# Mutating a nanobody against a YCII-related protein

The target was a bacterial YCII-related domain-containing protein, of which the sequence here may be a single domain. The binder was a nanobody (VHH) of 113 residues.

Target sequence: MSEKSAEVEAIKSKMLKKSYYLMFRNVVDGSRVPDLMLDHYQWLINLEKQGKVFASGPMFDKEGEKSAGITVFSTETWEEAEALAADDPFCASGAMEFSLKRWQINEGRINIAVDFSDSTFSIA

Starting nanobody: QVQLQESGGGLVQPGGSLRLSCAASGTSSIKYAMGWYRQAPGKERELVASIARSGRTYYAESVEGRFTISRDNVKNTLYLQMNSLKPEDTAMYYCRDFVRKSWGQGTQVTVSS

Predicted complex (target, then binder):
Amino acid sequence: MSEKSAEVEAIKSKMLKKSYYLMFRNVVDGSRVPDLMLDHYQWLINLEKQGKVFASGPMFDKEGEKSAGITVFSTETWEEAEALAADDPFCASGAMEFSLKRWQINEGRINIAVDFSDSTFSIA
Amino acid sequence: QVQLQESGGGLVQPGGSLRLSCAASGTSSIKYAMGWYRQAPGKERELVASIARSGRTYYAESVEGRFTISRDNVKNTLYLQMNSLKPEDTAMYYCRDFVRKSWGQGTQVTVSS
């Protein structure tokens, strides 16, 4: 093993290495989306409160055009993530289709500020 | 590899009824989100009806009120009850496992006078 390869392994050994499952959505029948929007948000918020969703939101291109969003699941298994993704009202209705990838977080930073005077927080 | 098998198609007169079945086996299971699609000659496959893991159902506007999707977890079988059939319902009908993204081989429904 080269010295640079050994140095890489030493760096990698200290990393977080926490895996999540990224759900990508693709629109199939956009005409159904407005009628399903409330159900979609209720589904997301319910899963968020169960600790099953790490993050979720729409994606925008450079021109500001909105595309189908992504959802990051914090499930223990790929199989659980698949079952949850298929239950998204957008996907269960056939308005959208999904694909998954396992995403391993190695690097990153979260800063949290908490104001004691009114117990509010912010993420920067 | 065949893990979904549709049956119950056939020739029927307008106004008639048919019930399609989709037997799941192997790694496919009807307990997760499932759907029925159809494809008429020269057209793309379209979703006709689907059922979520929760049991909530969804229908294409063209079939709502006439078609009913259901499943039997004991028999591991998905159903599509088709009533008040019209000539425009003529198509090859496929079931799909939304988790595995797998398809059956299809069953033909023909509605003609």

The site was mostly helical. It included the target's Arg32, Leu36 and Asp39 and a stretch from Glu79 to Ser93, along with Gly94 in a loop and Phe98 and Ser99 in a strand. The nanobody met it with all three of its binding loops, CDR1, CDR2 and CDR3. Residues are numbered sequentially along each chain, without an antibody numbering scheme.

None of these nanobodies was made or tested, and every structure and binding effect is a computed prediction. Each variant was built from and compared with the baseline, the best design up to that point. All mutations were in the binder.

## Y58E

Against the baseline, Y58E likely lost on binding by a wide margin. The binder's Tyr58, in CDR2, had rested against the target's Leu36, Ala92 and Ser93, whereas the glutamate variant could not be placed reliably on the target. Trading a broad ring for a negative charge probably suited this largely nonpolar patch poorly.

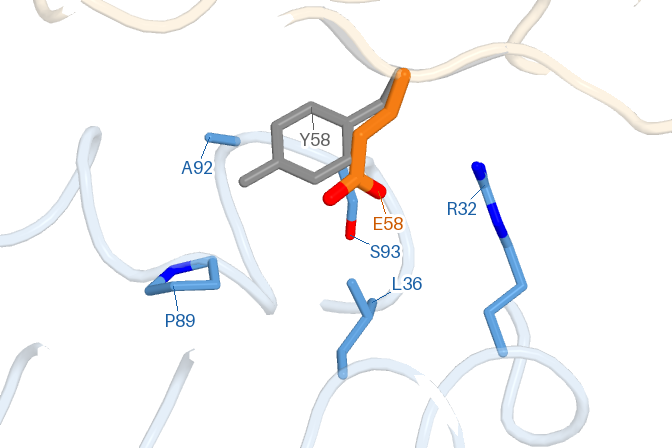
Y58E laid onto the earlier pose near target Leu36, Ala92 and Ser93, with the old side chain gray, the new one orange and target residues blue. Dashes in these pictures mark polar contacts in a single prediction; the text goes by what most predictions agree on, which may be fewer bonds.

## S50D and Y58S

The S50D and Y58S variant was predicted to perform far worse than the baseline, and its docking was uncertain. In CDR2, the binder's Ser50 had hydrogen-bonded to the backbone of target Ala92. Aspartate brought a charge to that spot while serine removed the ring at 58, and either could have been responsible.

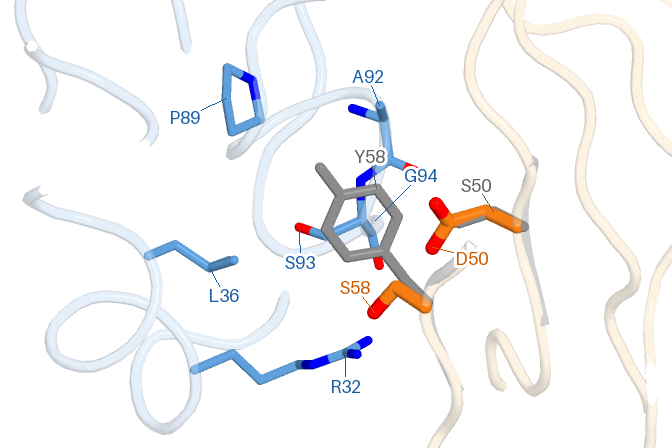
S50D and Y58S laid onto the earlier pose near target Leu36, Ala92, Ser93 and Gly94.

## A52I

As a result of A52I, predicted affinity increased, and this variant became the baseline. The binder's Ala52, in CDR2, had only grazed the target's Asp87 and Ala92, but isoleucine packed against Asp87, plausibly filling spare room.

Elsewhere, the binder's framework Leu47 gained contact with target Ser93, its Tyr58 with Pro89 and its Val99 with Ala83, while its Phe98 left target Cys91. The benefit may therefore have come partly from a better fit across the interface.

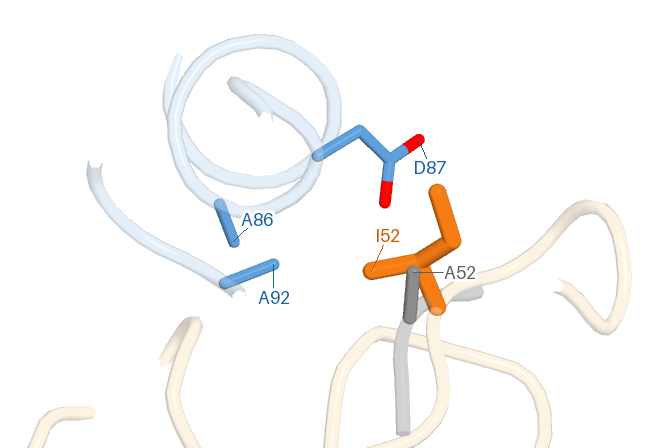
A52I beside target Ala86, Asp87 and Ala92.

## A33L and R56L

In the calculations, A33L with R56L appeared to compromise binding severely, leaving no dependable pose. The binder's Ala33, in CDR1, had sat against target Ala86, and its Arg56, in CDR2, had formed a salt bridge with Asp39. Leucine added bulk at the first position and removed the charge at the second, and this variant could not separate the two effects.

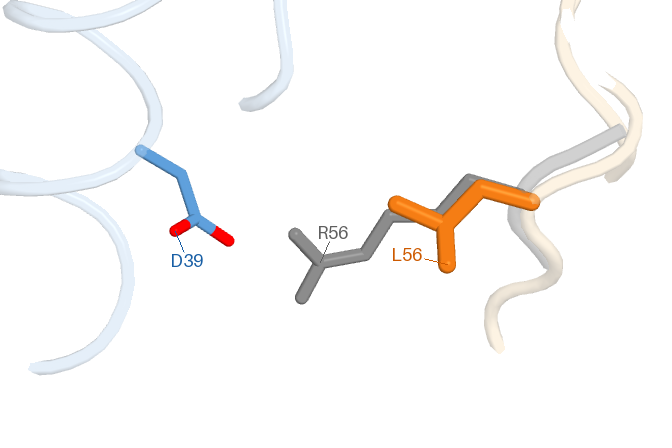
R56L laid onto the earlier pose beside target Asp39.

## S50R and R56K

The modelled grip of the S50R and R56K variant loosened sharply, and no convincing complex emerged. Lysine kept the positive charge that Arg56 had offered target Asp39. Arginine at 50 was the more drastic change, putting a long, charged side chain where a small serine had met the backbone of target Ala92. Crowding there was plausible but unproven.

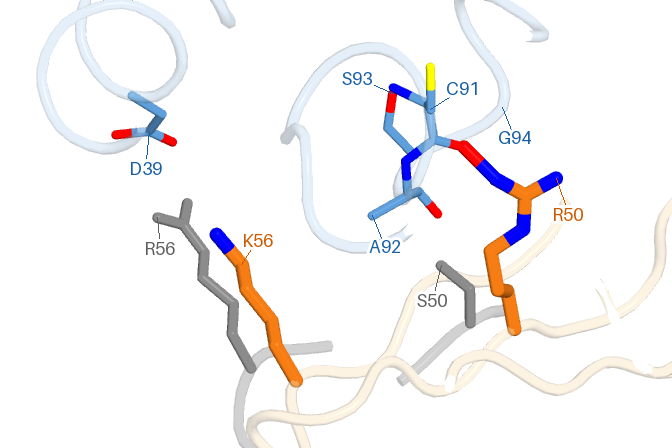
S50R and R56K with target Asp39, Cys91, Ala92, Ser93 and Gly94.

## R53N

With R53N, the nanobody was expected to bind less strongly. Position 53, in CDR2, kept its backbone hydrogen bond to target Asp87, and the binder's Tyr58 gained a hydrogen bond to Asp39. These contacts did not explain the decline. Asparagine gave up a positive charge near an acidic residue without forming a side-chain bond in return, which may have mattered.

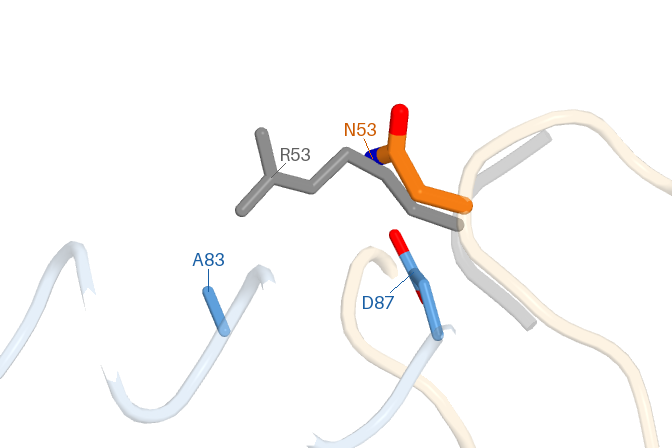
R53N beside target Ala83 and Asp87.

## A33M

A33M likely lost heavily to the baseline on binding, and the variant had no trustworthy pose. The binder's Ala33 had packed against target Ala86, one methyl group meeting another. Methionine is also nonpolar but much longer, so space was probably the limit. This suggested that the earlier leucine at 33 could have been harmful on its own too.

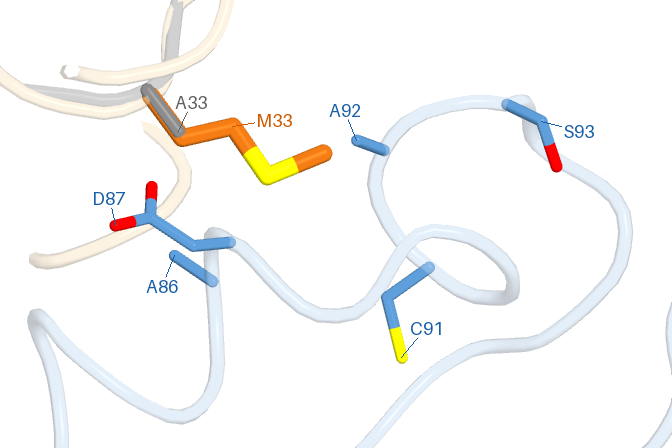
A33M laid onto the earlier pose near target Ala86, Asp87, Cys91 and Ala92.

## S50D and V99I

Against the target, the S50D and V99I variant was computed to perform far worse than the baseline, without settling into a reliable position. Isoleucine only modestly enlarged the binder's Val99, which had packed on target Glu82 and Ala83 from CDR3. Aspartate at 50 was the stronger suspect, although it was not isolated: unlike serine, its charged side chain cannot donate a hydrogen bond to a backbone carbonyl.

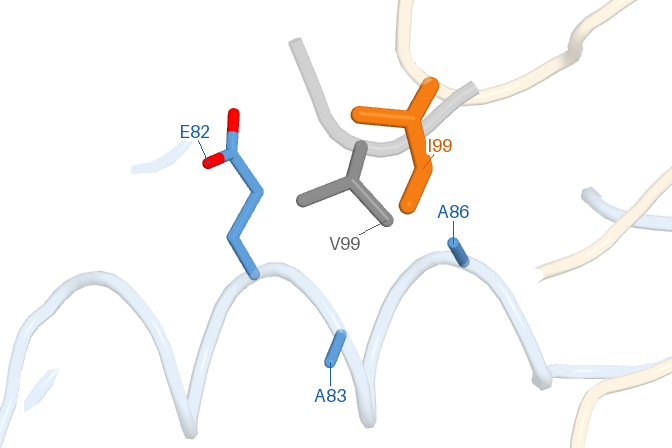
V99I beside target Glu82, Ala83 and Ala86.

## R53S and V99P

With R53S and V99P, predicted affinity rose, and both mutations entered the baseline. The binder's Ser53 kept the backbone hydrogen bond to target Asp87 and added another through its side chain, a natural pairing of hydroxyl and carboxylate. Pro99 retained valine's contacts with target Glu82 and Ala83 and also reached Ala86, and its ring may have stiffened CDR3. The binder's Tyr58 also gained a hydrogen bond to target Asp39. Neither mutation could be credited alone.

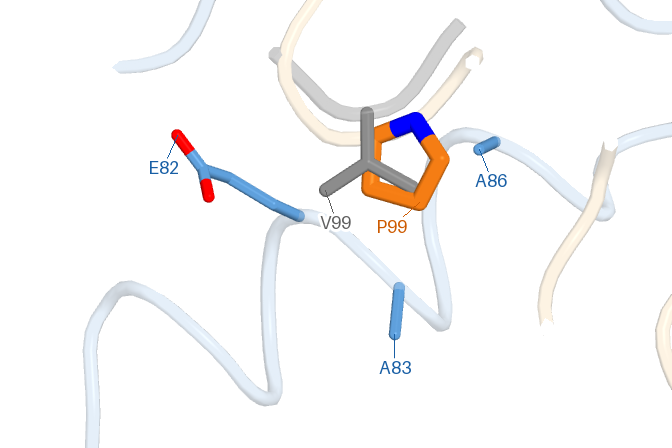
V99P beside target Glu82, Ala83 and Ala86.

## Y58V and Y59R

Y58V with Y59R appeared to weaken binding in the model. The binder's Tyr58 had spanned the target's Leu36, Pro89, Ala92 and Ser93 and bonded to Asp39, but valine reached only Ser93. Next door in CDR2, Tyr59 had made a backbone hydrogen bond to target Arg32, while arginine made no lasting contact. Lost packing and repulsion between the two arginines could both have contributed.

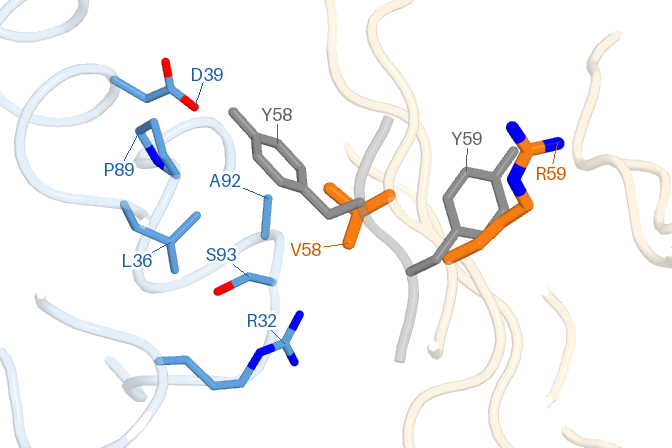
Y58V and Y59R with target Arg32, Leu36, Asp39, Pro89, Ala92 and Ser93.

## R56M and Y59V

The predicted grip of the R56M and Y59V variant neither tightened nor loosened appreciably, so the baseline stayed. The binder's Met56 only brushed target Asp39, and Val59 only brushed Arg32. Giving up both the salt bridge and the backbone hydrogen bond at so little cost suggested that neither was essential.

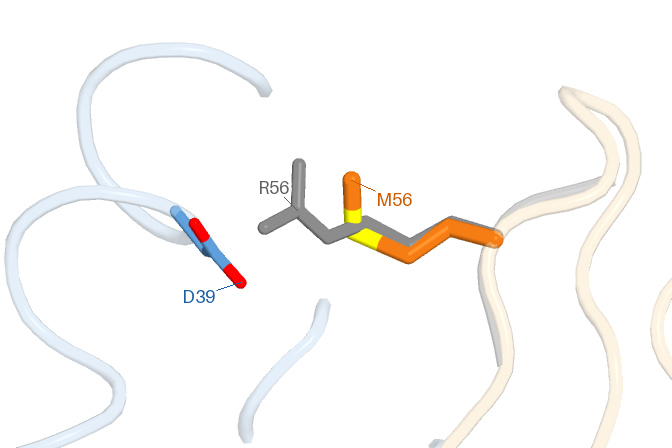
R56M beside target Asp39.

## Y32Q and S53T

Carrying Y32Q and S53T, the nanobody was expected to bind about as strongly as the baseline, which was retained. In CDR1, the binder's Gln32 packed on target Ala83 as tyrosine had, so that contact did not seem to need a ring. Thr53 preserved serine's hydroxyl and both hydrogen bonds to target Asp87.

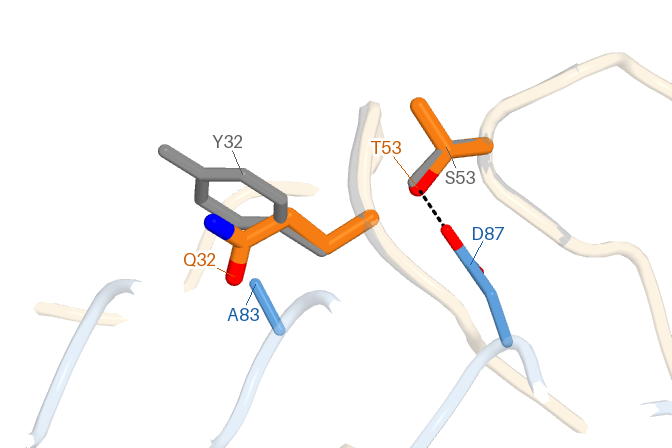
Y32Q and S53T beside target Ala83 and Asp87.

## S50L and S53N

Against the baseline, S50L with S53N likely lost badly on binding, and no credible pose was found. Leucine removed the hydroxyl that had bonded to the backbone of target Ala92, while asparagine replaced the one that had bonded to Asp87. An earlier variant with Asn53 had still docked, which pointed tentatively to the bulky leucine as the larger problem.

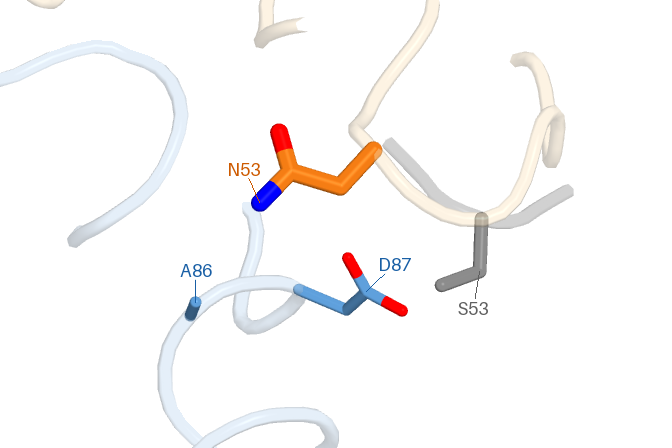
S53N beside target Ala86 and Asp87.

## Y58K

The Y58K variant was predicted to perform far worse than the baseline, and its placement was unreliable. Lysine might in principle have paired with target Asp39, but it lacked the flat ring that had covered Leu36, Pro89, Ala92 and Ser93. Since both charges had now fared poorly at binder position 58, the patch seemed to favor a broad, uncharged surface.

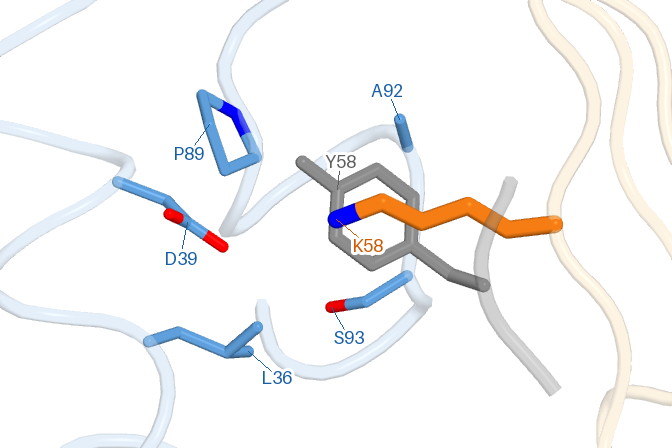
Y58K with target Leu36, Asp39, Pro89, Ala92 and Ser93.

## S50T

As a result of S50T, computed affinity decreased. The binder's Thr50 kept the hydrogen bond to the backbone of target Ala92 and also packed against that residue, but the binder's Phe98 lost its own contact with Ala92. Even one extra methyl group seemed to disturb the local fit, consistent with the poor showing of every larger residue tried at 50.

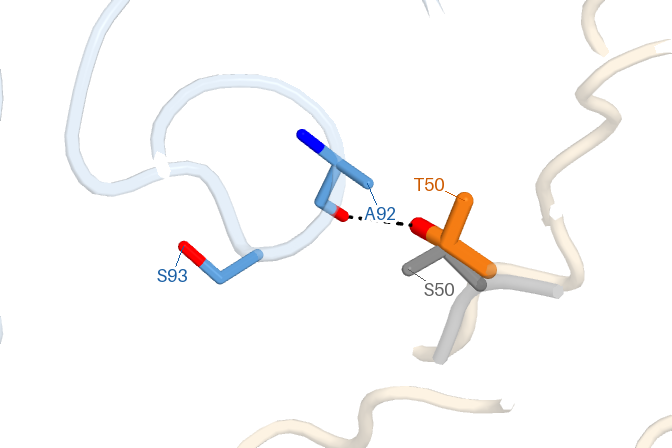
S50T beside target Ala92 and Ser93.

## I30V and F98L

In the calculations, I30V with F98L appeared to boost binding, and the pair was carried forward as the new baseline. Binder position 30, in CDR1, had no steady contact with the target before or after. In CDR3, the binder's Phe98 had packed on target Ala92, whereas leucine only skimmed Ala86 and the target's own Phe98. The hydrogen bond from binder Tyr58 to target Asp39 also disappeared. The contacts did not account for the gain, and neither mutation was tried separately.

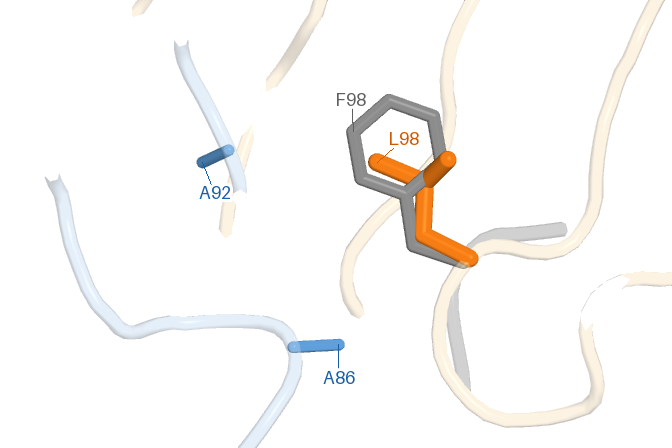
F98L beside target Ala86 and Ala92.

## Y32W and S53V

The modelled grip of the Y32W and S53V variant loosened. The binder's Trp32 did not maintain tyrosine's contact with target Ala83. Val53 kept the backbone hydrogen bond to target Asp87, but its side chain could only pack against that residue. Valine resembles the tolerated threonine in shape, which hinted that the hydroxyl mattered, though the loss at 32 could equally have explained the result.

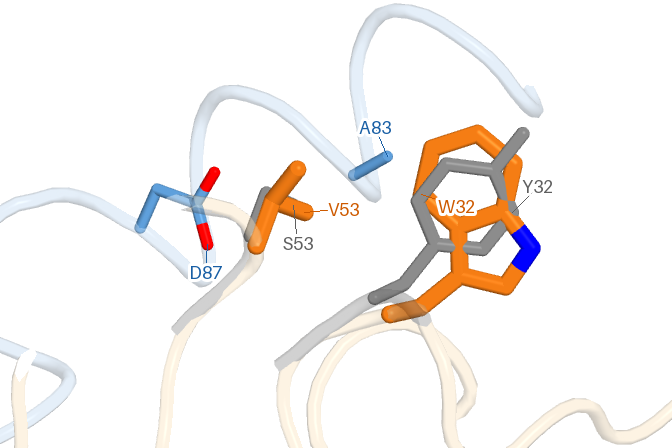
Y32W and S53V beside target Ala83 and Asp87.

## I52W

With I52W, the nanobody was expected to bind far less strongly. Where the binder's Ile52 had packed on target Asp87, tryptophan lay against Pro89 and Ala92. The binder's Tyr58 lost its contacts with both of those residues and with Leu36. The large ring apparently displaced its neighbor, so the benefit of added bulk at 52 had a limit.

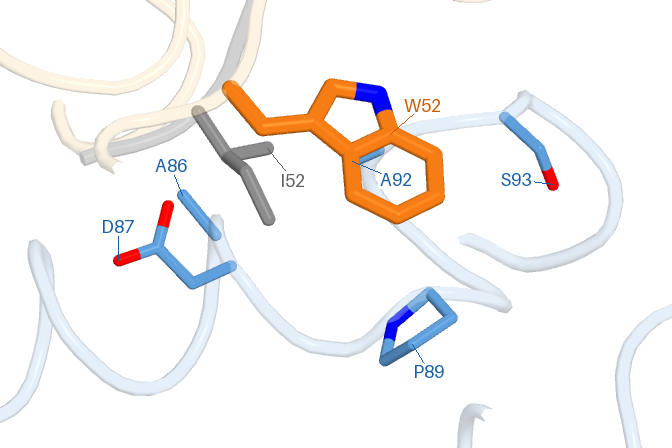
I52W with target Ala86, Asp87, Pro89, Ala92 and Ser93.

## Y58F and Y59W

Y58F with Y59W likely tied with the baseline on binding and was not adopted. The binder's Phe58 kept the packing on target Pro89, Ala92 and Ser93, though not on Leu36. Trp59, like tyrosine in this baseline, hardly touched target Arg32, and the binder's Arg56 gained packing against Asp39. The ring at 58 thus seemed to matter more than its hydroxyl.

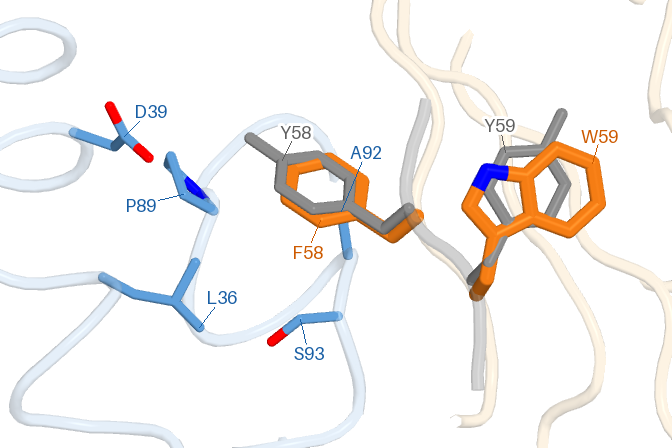
Y58F and Y59W with target Leu36, Asp39, Pro89, Ala92 and Ser93.

## The design with I30V, A52I, R53S, F98L and V99P

The best design overall carried these five mutations. It was predicted to bind far better than the starting nanobody, and its interface was modelled with confidence.

Final nanobody: QVQLQESGGGLVQPGGSLRLSCAASGTSSVKYAMGWYRQAPGKERELVASIISSGRTYYAESVEGRFTISRDNVKNTLYLQMNSLKPEDTAMYYCRDLPRKSWGQGTQVTVSS

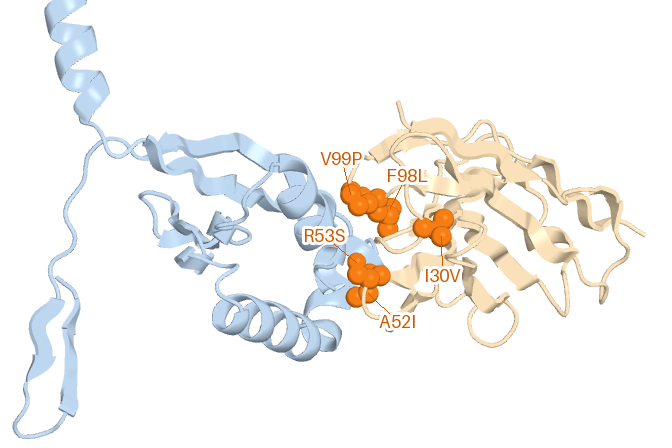
The whole final complex, with the target pale blue, the binder pale orange and the side chains that differ from the start as orange spheres.

## What the predictions favored at this site

CDR2 carried much of the interface. The predictions favored an aromatic ring at binder position 58, over the target's Leu36, Pro89, Ala92 and Ser93, and a serine at 50 bonded to the backbone of Ala92. Facing target Asp87, they favored a medium-sized nonpolar residue at 52, namely isoleucine, and a small hydroxyl-bearing one at 53, either serine or threonine.

In CDR1, alanine was preferred at 33, against target Ala86, while tyrosine or glutamine at 32 could meet Ala83. In CDR3, Pro99 covered target Glu82, Ala83 and Ala86, and Leu98 was accepted, though each arrived with a second mutation. The binder's Arg100 formed a salt bridge with target Glu82, and its Lys101 packed on target Phe98 and bonded to its backbone, but neither was varied. Positions 56 and 59 appeared more forgiving.

The predictions argued against enlarging binder residues 33 or 50, putting tryptophan at 52, or replacing the ring at 58 with a small or charged side chain. Overall, they favored side chains sized to fit the target's alanine-rich surface without crowding their neighbors.